Designing a nanobody against a RidA family protein

The surface this nanobody covers is made mostly of helices, with loops at its edge. It belongs to a RidA family protein from Mycobacteriales and is largely acidic, with glutamates set among nonpolar side chains and the occasional arginine. Every structure and binding effect described here is a computed prediction, not a measurement.

Target sequence: MSDNTIGSPPKPSGPYSPSVRRGNLVFTAGQCGYRADKTLADGFEAQTELALENLRAALAVSDATLADVVTVNVFLTDPGQFEAMNVIYSEFFGDHQPARTTVTVTLRPGVLFEINAQAVLS

Starting nanobody: QVQLQESGGGLVQAGGSLRLSCAASGGTISRRAMAWFRQAPGKAREFAAGISADGGTTDYEDSVKGRFTISRDNAKNTMYLQMNSLKPEDTAVYYCAASLFDSSRTLSDGRDYIYWGKGTQVTVSS

Predicted structure:
């Protein structure tokens, strides 16, 4: 794994950055459950976990950690997956509880979960 | 983030046995498929054994079937590989790997194993 892409977000598929930093503020692009080869993980739970790991990696591009996150936006395609999302989300964030908005939307084909974050560095 | 640490490797004579352990921290393995991959010098990493999240399904590479037994103890957050009747061709670095939650891929498919240990050396002398 010499070019280990675990811990790095997938390369953007369009004209945007994984995250942008201005002063102590960090804003991530939306992160989905894409593997490093840009295929989607199979199923809601796998996509959700991978999107969260991609979010961690996107934050790291701007020297932020999960503990720096103050707000997230969660996008689901199926509101019936809200409880399943919460199980995975709560294990990922642990005791850290940023502000969160969750909405149901249409996402790109096959994408079941998307998340972005805003962080404030000390 | 799940971190995996292998132990139990070493030098053993052909015909002998070793038991590898893979301890997980930073997250639970209970909803994850787990696997052992191995890499001999100069060769690609290959699947050796895999086990489903609940332990109900196992899979083995043909050359180890009947000699290796994969198991897990979800309460201890640990996976094991019992390796019996070891042969010199079993010499490799053995890596434990953990899948994404509820991966639907077959146990031998490496694409959903996203957490990897650093590996433990097994050397089988003739």
């Amino acid at each position: 794994m010499s070019d280990n892409t675990i811990g790095s977000p997938p390369k953007p598929s369009g004209p945007y950055s994984p995250s942008v930093r201005r002063g102590n503020l960090v804003f991530t692009a939306g992160q989905c459950g894409y593997r490093a080869d840009k295929t989607l993980a199979d199923g809601f739970e796998a996509q959700t976990e991978l999107a969260l790991e991609n979010l961690r990696a996107a934050l790291a591009v701007s020297d932020a950690t999960l503990a720096d996150v103050v707000t997230v936006n969660v996008f689901l395609t199926d509101p019936g997956q809200f409880e399943a999302m919460n199980v995975i989300y709560s294990e990922f964030f642990g005791d850290h509880q940023p502000a969160r908005t969750t909405v149901t939307v249409t996402l790109r084909p096959g994408v079941l979960f998307e998340i972005n974050a805003q962080a404030v560095l000390s | 983030q799940v971190q995996l640490q292998e132990s139990g490797g070493g030098l053993v004579q052909a015909g002998g046995s070793l038991r590898l352990s893979c301890a997980a921290s930073g997250g639970t393995i209970s909803r994850r498929a787990m696997a052992w991959f191995r890499q001999a010098p100069g060769k690609a990493r290959e699947f050796a054994a895999g086990i489903s999240a609940d332990g109900g399904t196992t899979d083995y590479e043909d050359s180890v079937k009947g000699r290796f037994t994969i198991s897990r103890d979800n309460a201890k957050n640990t996976m094991y590989l019992q390796m019996n009747s070891l042969k010199p061709e079993d010499t490799a670095v053995y890596y434990c790997a953990a899948s994404l939650f509820d991966s639907s891929r077959t146990l031998s498919d490496g694409r959903d194993y996203i957490y990897w240990g650093k590996g433990t050396q097994v050397t089988v002398s003739s």

Numbering runs sequentially along each chain, not by an antibody scheme. Of the nanobody's binding loops, CDR3 makes most of the starting contacts, with help from CDR1. Each step tries replacements in the nanobody and is compared with the reference, the best design so far.

Step 1. What do p.Ser99Leu and p.Ile114Arg do in CDR3? Result: They are predicted to weaken binding, so the starting design remains the reference. Ser99 has no stable contact with the target, and Ile114 only grazes target Ile6. The variant cannot be placed reliably on the target, and such sparse original contacts do not explain why.

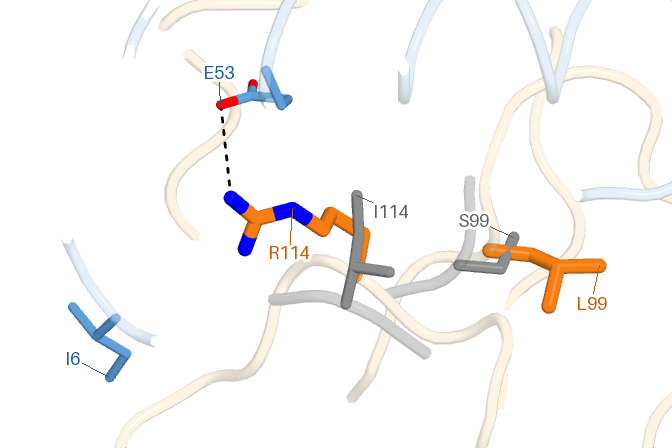
The p.Ile114Arg and p.Ser99Leu replacements, with old side chains in gray, new ones in orange, and target Ile6 and Glu53 in blue. Throughout, dashed lines are the polar contacts of just the one model drawn; only those that persist from model to model count as bonds in the text.

Step 2. How does CDR1 respond to p.Arg31Leu and p.Arg32Lys? Result: The pair is predicted to weaken binding greatly and is dropped. In the reference, Arg31 brushes target Glu45 and Val87, while Arg32 forms a salt bridge with target Glu49. The variant has no dependable bound structure. Removing a positive charge beside an acidic surface may hurt, but neither replacement is tested alone.

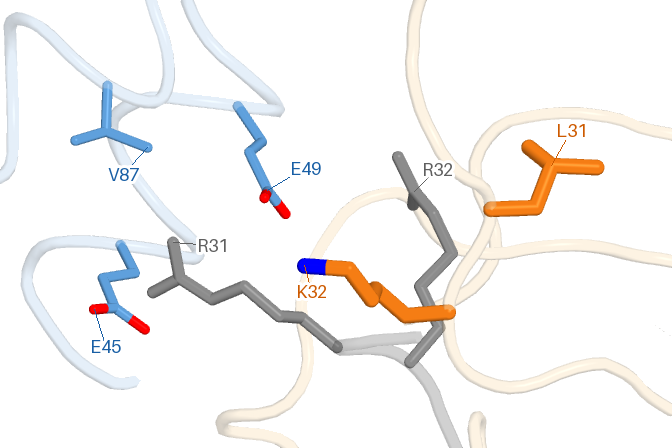
The p.Arg32Lys and p.Arg31Leu replacements with target Glu45, Glu49 and Val87.

Step 3. What follows from p.Thr28Glu in CDR1 and p.Leu100Lys in CDR3? Result: Binding is predicted to weaken, and the reference stands. Thr28 makes a backbone hydrogen bond to target Glu91, and Leu100 rests against target Ala46, Glu49 and Leu50. The variant's placement is uncertain. Lysine plausibly fits poorly in that partly nonpolar patch, and the new glutamate could repel Glu91.

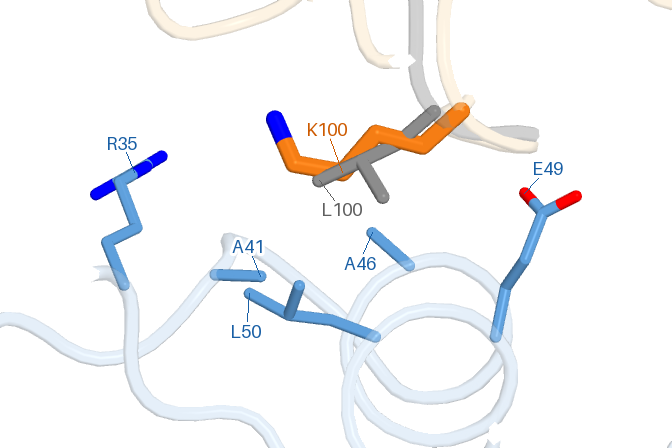
The p.Leu100Lys replacement with target Arg35, Ala41, Ala46, Glu49 and Leu50.

Step 4. What about p.Gly27Ser in CDR1 with p.Phe101Arg in CDR3? Result: This combination is predicted to strengthen binding greatly and becomes the reference. Gly27 scarcely reaches target Glu91, whereas Ser27 hydrogen bonds to it. Arg101 keeps phenylalanine's packing against target Glu49 and Ile88 and its backbone hydrogen bond to Glu49, while adding packing against target Glu45 and salt bridges with Glu49 and Glu91. Nanobody Tyr115 also settles against Glu49. Arginine seems suited here because its long stem can pack while its charged tip meets the glutamates, although serine may share the credit.

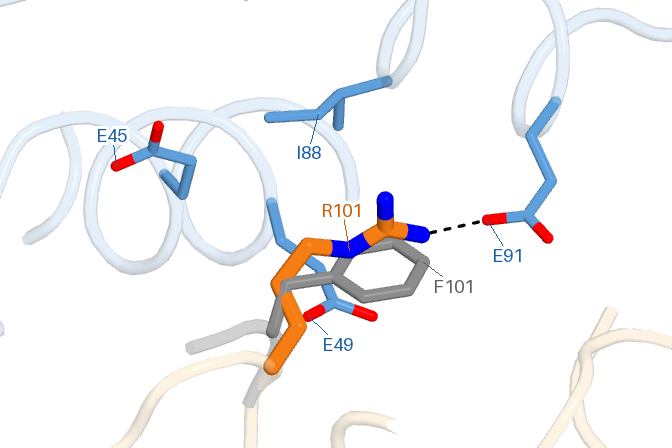
The p.Phe101Arg replacement with target Glu45, Glu49, Ile88 and Glu91.

Step 5. How does p.Arg32Lys fare alongside p.Thr106Ser in CDR3? Result: Together they are predicted to weaken binding, and neither is kept. Lysine preserves the salt bridge with target Glu49, and position 106 has no lasting target contact in either form. Elsewhere, nanobody Ser104 loses its hydrogen bond to target Asp42, while nanobody Arg111 gains one to target Thr39 but approaches the similarly charged target Arg35. These indirect changes may matter, since contacts at the replaced positions offer no explanation.

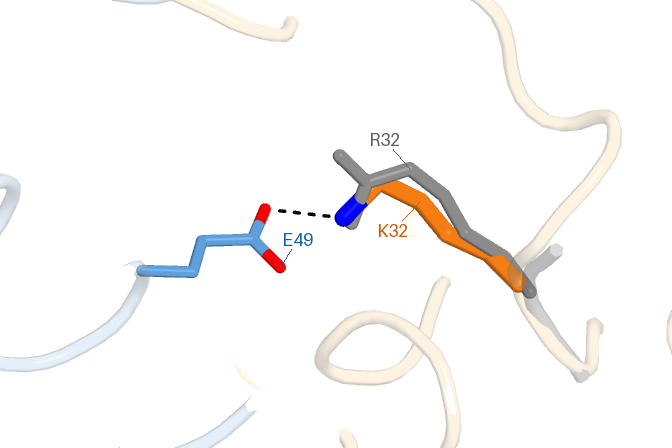
The p.Arg32Lys replacement with target Glu49.

Step 6. What happens with p.Thr28His, p.Arg101Trp and p.Asp102Thr? Result: The set is predicted to weaken binding and is discarded. Position 28 skims target Glu91 before and after. Thr102 removes aspartate's like-charge encounter with target Glu45 and lightly meets Glu45 and Ala46. Trp101 retains the backbone hydrogen bond to target Glu49, lies against Glu49, Val87, Ile88 and Glu91, and hydrogen bonds to Glu91. Arginine's salt bridges are gone, however, suggesting that a broad ring does not make up for the charge.

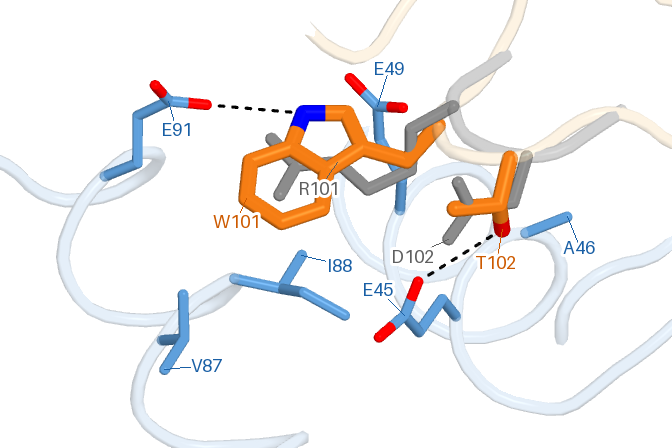
The p.Arg101Trp and p.Asp102Thr replacements with target Glu45, Ala46, Glu49, Val87, Ile88 and Glu91.

Step 7. What is the effect of p.Arg32Ser in CDR1 and p.Arg111Leu in CDR3? Result: Binding is predicted to weaken sharply, leaving the reference unchanged. Arg32 pairs with target Glu49 and Arg111 with target Asp37. No trustworthy complex emerges for the variant, but neither new side chain can form a salt bridge, so lost charge attraction is a likely cause.

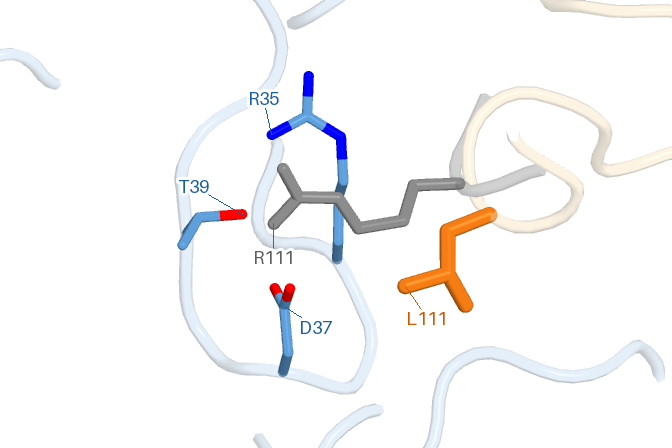
The p.Arg111Leu replacement, overlaid on the reference's pose, with target Arg35, Asp37 and Thr39.

Step 8. How do p.Asp112Glu and p.Tyr115Lys affect CDR3? Result: They are predicted to weaken binding and are left behind. Glu112 keeps aspartate's salt bridge with target Arg35 without its close approach to target Asp42. Tyr115 packs and hydrogen bonds with target Glu49 and Glu53, whereas Lys115 packs and pairs with Glu53 alone, near positively charged target Arg56. The nanobody shifts, gaining contacts through its Gln1 and Arg105 but losing Leu100's packing against target Ala46. Lost packing and repulsion may outweigh the gains.

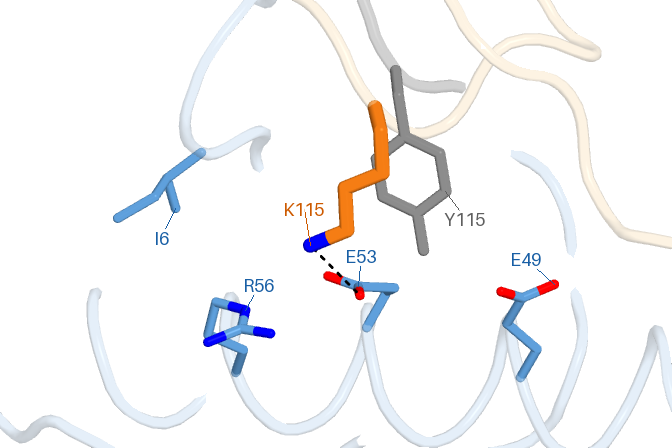
The p.Tyr115Lys replacement with target Ile6, Glu49, Glu53 and Arg56.

Step 9. What comes of combining p.Arg32Lys, p.Asp102Gly and p.Ile114Tyr? Result: The trio is predicted to strengthen binding, and all three enter the reference. Lys32 maintains the salt bridge with target Glu49, and Gly102 removes a negative charge beside target Glu45. Where Ile114 makes only glancing contacts, Tyr114 lies against target Leu50 and Glu53. Backbone hydrogen bonds form from nanobody Thr28 to target Glu91 and from nanobody Arg101 to target Ala46, although nanobody Ser104 and Arg111 let go of target Asp42 and Asp37, respectively. Reduced repulsion and fuller packing could both contribute.

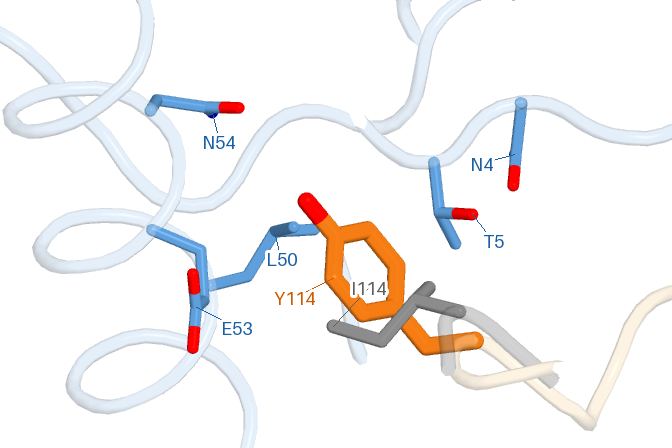
The p.Ile114Tyr replacement with target Asn4, Thr5, Leu50, Glu53 and Asn54.

Step 10. Where do p.Ser27Gly, p.Lys32Glu and p.Leu100Ser lead? Result: They are predicted to weaken binding severely and are not adopted. In the reference, Ser27 hydrogen bonds to target Glu91, Lys32 pairs with target Glu49, and Leu100 covers target Ala46, Glu49 and Leu50. The variant finds no reliable placement. Removing a hydroxyl, reversing a charge and shrinking a nonpolar side chain could each be responsible.

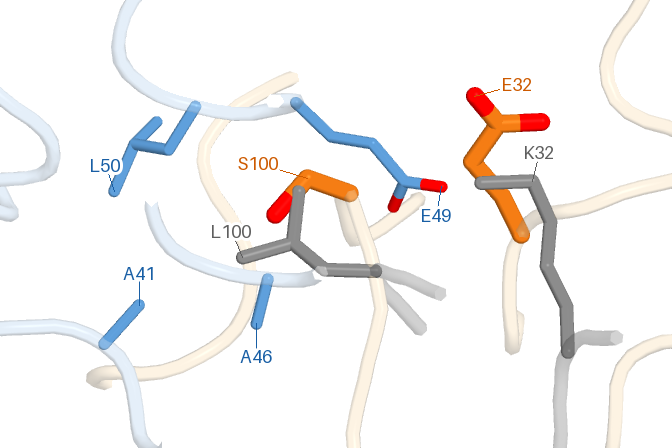
The p.Leu100Ser and p.Lys32Glu replacements with target Ala41, Ala46, Glu49 and Leu50.

Step 11. How does CDR3 take p.Arg101Phe, p.Thr106Gly and p.Arg111Lys? Result: Predicted binding weakens greatly, so the reference holds. Position 106 still lacks a consistent target contact, and position 111 remains marginal. Phe101 keeps the backbone hydrogen bonds to target Ala46 and Glu49 and packs against Glu49, Ile88 and Glu91, but the salt bridge with Glu91 disappears and the nanobody shifts. This again suggests that charge matters at 101, without isolating it.

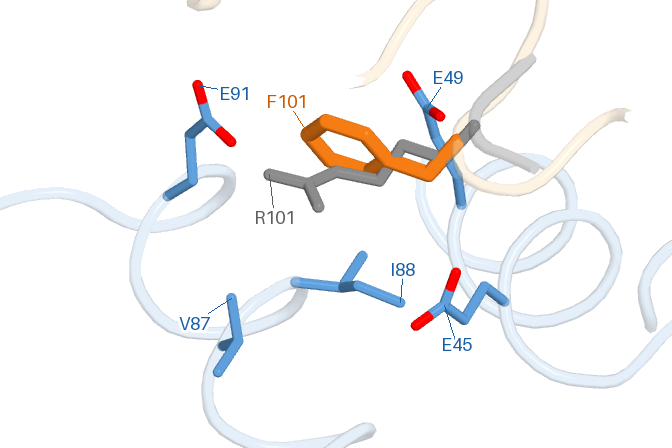
The p.Arg101Phe replacement with target Glu45, Glu49, Val87, Ile88 and Glu91.

Step 12. What do the neighboring replacements p.Tyr114Val and p.Tyr115Lys do? Result: They are predicted to weaken binding by a wide margin, and both tyrosines stay. Val114 merely grazes target Thr5 and Leu50, giving up tyrosine's packing against Leu50 and Glu53. Lys115 trades packing and hydrogen bonds with target Glu49 and Glu53 for a salt bridge with Glu53, close to target Arg56. Nanobody Gln1 gains a hydrogen bond to Arg56, while nanobody Thr28 loses its bond to target Glu91. This patch appears to favor aromatic surface over added charge.

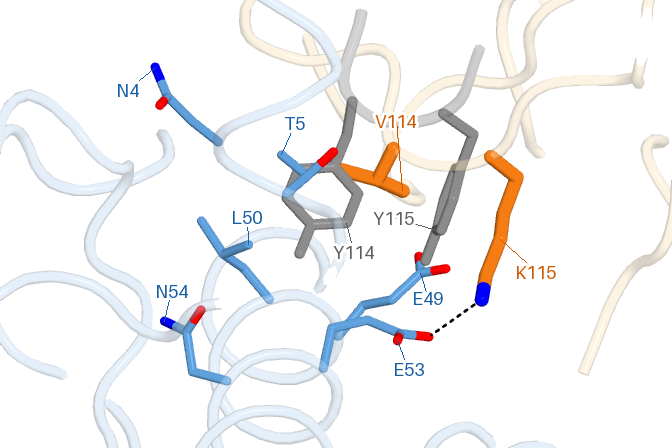
The p.Tyr115Lys and p.Tyr114Val replacements with target Asn4, Thr5, Glu49, Leu50, Glu53 and Asn54.

Step 13. What if CDR3 carries p.Leu100Arg and p.Tyr115Trp? Result: Binding is predicted to weaken greatly, and the pair is set aside. Leu100 and Tyr115 together cover target Ala46, Glu49, Leu50 and Glu53, but the variant's position is too uncertain to assign contacts. Arginine may be unsuited to leucine's partly nonpolar seat, or tryptophan may be too bulky.

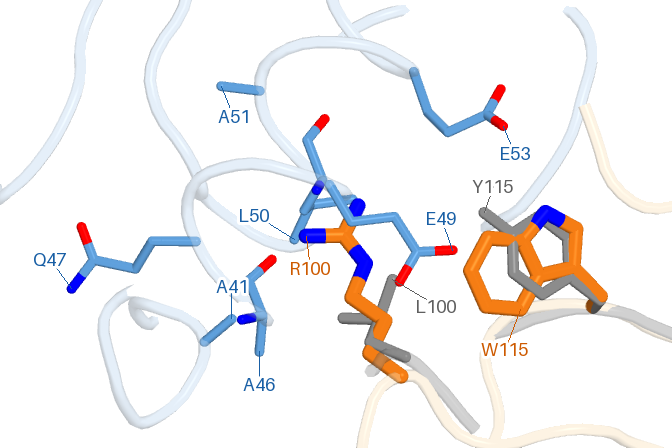
The p.Leu100Arg and p.Tyr115Trp replacements, overlaid on the reference's pose, with target residues including Ala46, Glu49, Leu50 and Glu53.

Step 14. How do p.Ala53Ile in CDR2 and p.Tyr115Phe in CDR3 fare? Result: They are predicted to strengthen binding, and both are carried forward. Nanobody position 53 has no persistent target contact with either side chain. Phe115 gives up tyrosine's hydrogen bonds to target Glu49 and Glu53 but still packs against both, and nanobody Arg101 gains a salt bridge with target Glu45. The ring therefore seems more important than its hydroxyl, though an indirect contribution from Ile53 remains possible.

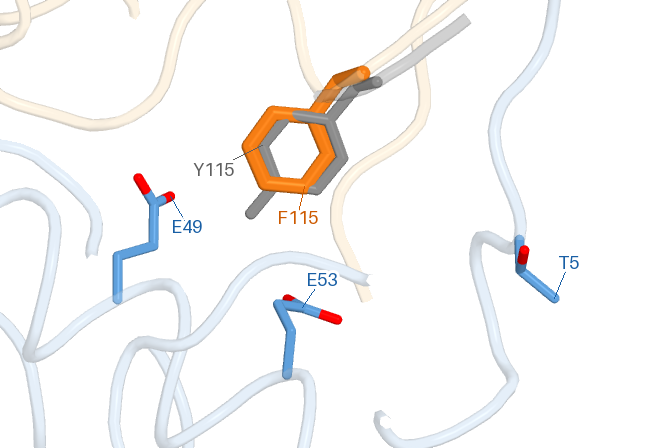
The p.Tyr115Phe replacement with target Thr5, Glu49 and Glu53.

Step 15. What changes with p.Arg101Leu and p.Arg105Met in CDR3? Result: These replacements are predicted to weaken binding sharply and are not kept. Leu101 preserves arginine's packing and backbone hydrogen bonds but loses its salt bridges with target Glu45 and Glu91. Arg105 packs and pairs with target Asp42, despite nearby target Arg35, whereas Met105 makes no stable contact. Nanobody Ser27 also loses its hydrogen bond to Glu91. With packing at 101 intact, the lost charged and polar contacts are the likelier explanation.

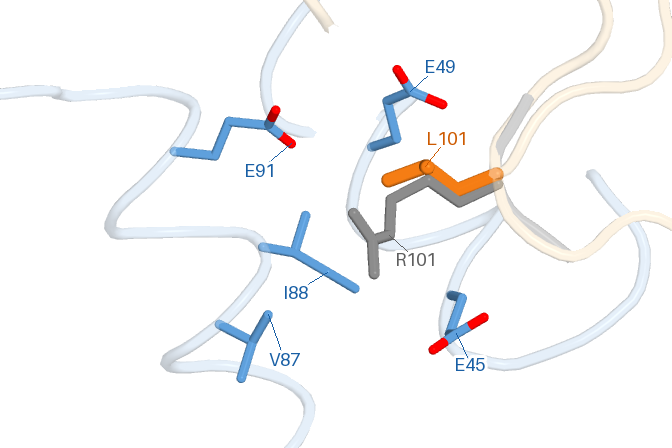
The p.Arg101Leu replacement with target Glu45, Glu49, Val87, Ile88 and Glu91.

The best design overall is the reference from step 14, carrying p.Gly27Ser, p.Arg32Lys, p.Ala53Ile, p.Phe101Arg, p.Asp102Gly, p.Ile114Tyr and p.Tyr115Phe. Together these are predicted to strengthen binding greatly over the start, and the interface is modelled with confidence.

Final nanobody: QVQLQESGGGLVQAGGSLRLSCAASGSTISRKAMAWFRQAPGKAREFAAGISIDGGTTDYEDSVKGRFTISRDNAKNTMYLQMNSLKPEDTAVYYCAASLRGSSRTLSDGRDYYFWGKGTQVTVSS

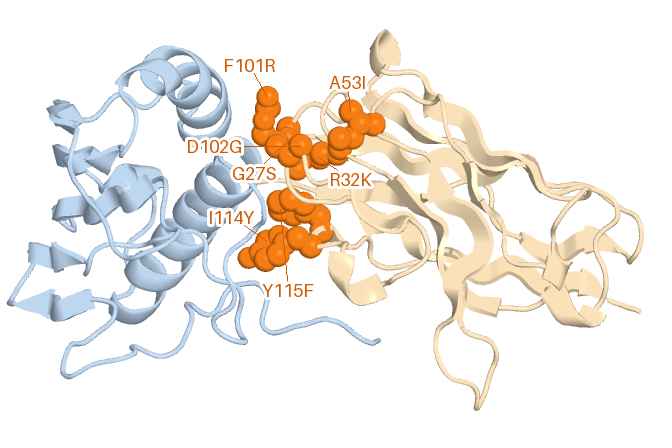
The whole final complex, with the target in pale blue, the nanobody in pale orange, and side chains that differ from the start as orange spheres.

For this target, the predictions favor a binder that combines well-placed positive charge with nonpolar packing. In CDR3, that means arginine at 101 to reach target Glu45 and Glu91, leucine at 100 against target Ala46 and Leu50, and aromatic rings at 114 and 115 over target Glu49, Leu50 and Glu53. In CDR1, it means serine at 27 to hydrogen bond with Glu91 and a positive side chain at 32 to pair with Glu49, with no clear preference between lysine and arginine. Nanobody Arg31 and Arg105 add salt bridges with target Glu45 and Asp42, respectively.

The predictions disfavor uncharged residues at 101, loss of the positive charge at 32, charged or small polar residues at 100, lysine at 115 near target Arg56, and possibly an acid at 102 beside target Glu45. Because the replacements come in groups, each preference is an inference. Taken together, they favor positive charge where it reaches the target's acidic side chains without sacrificing packing.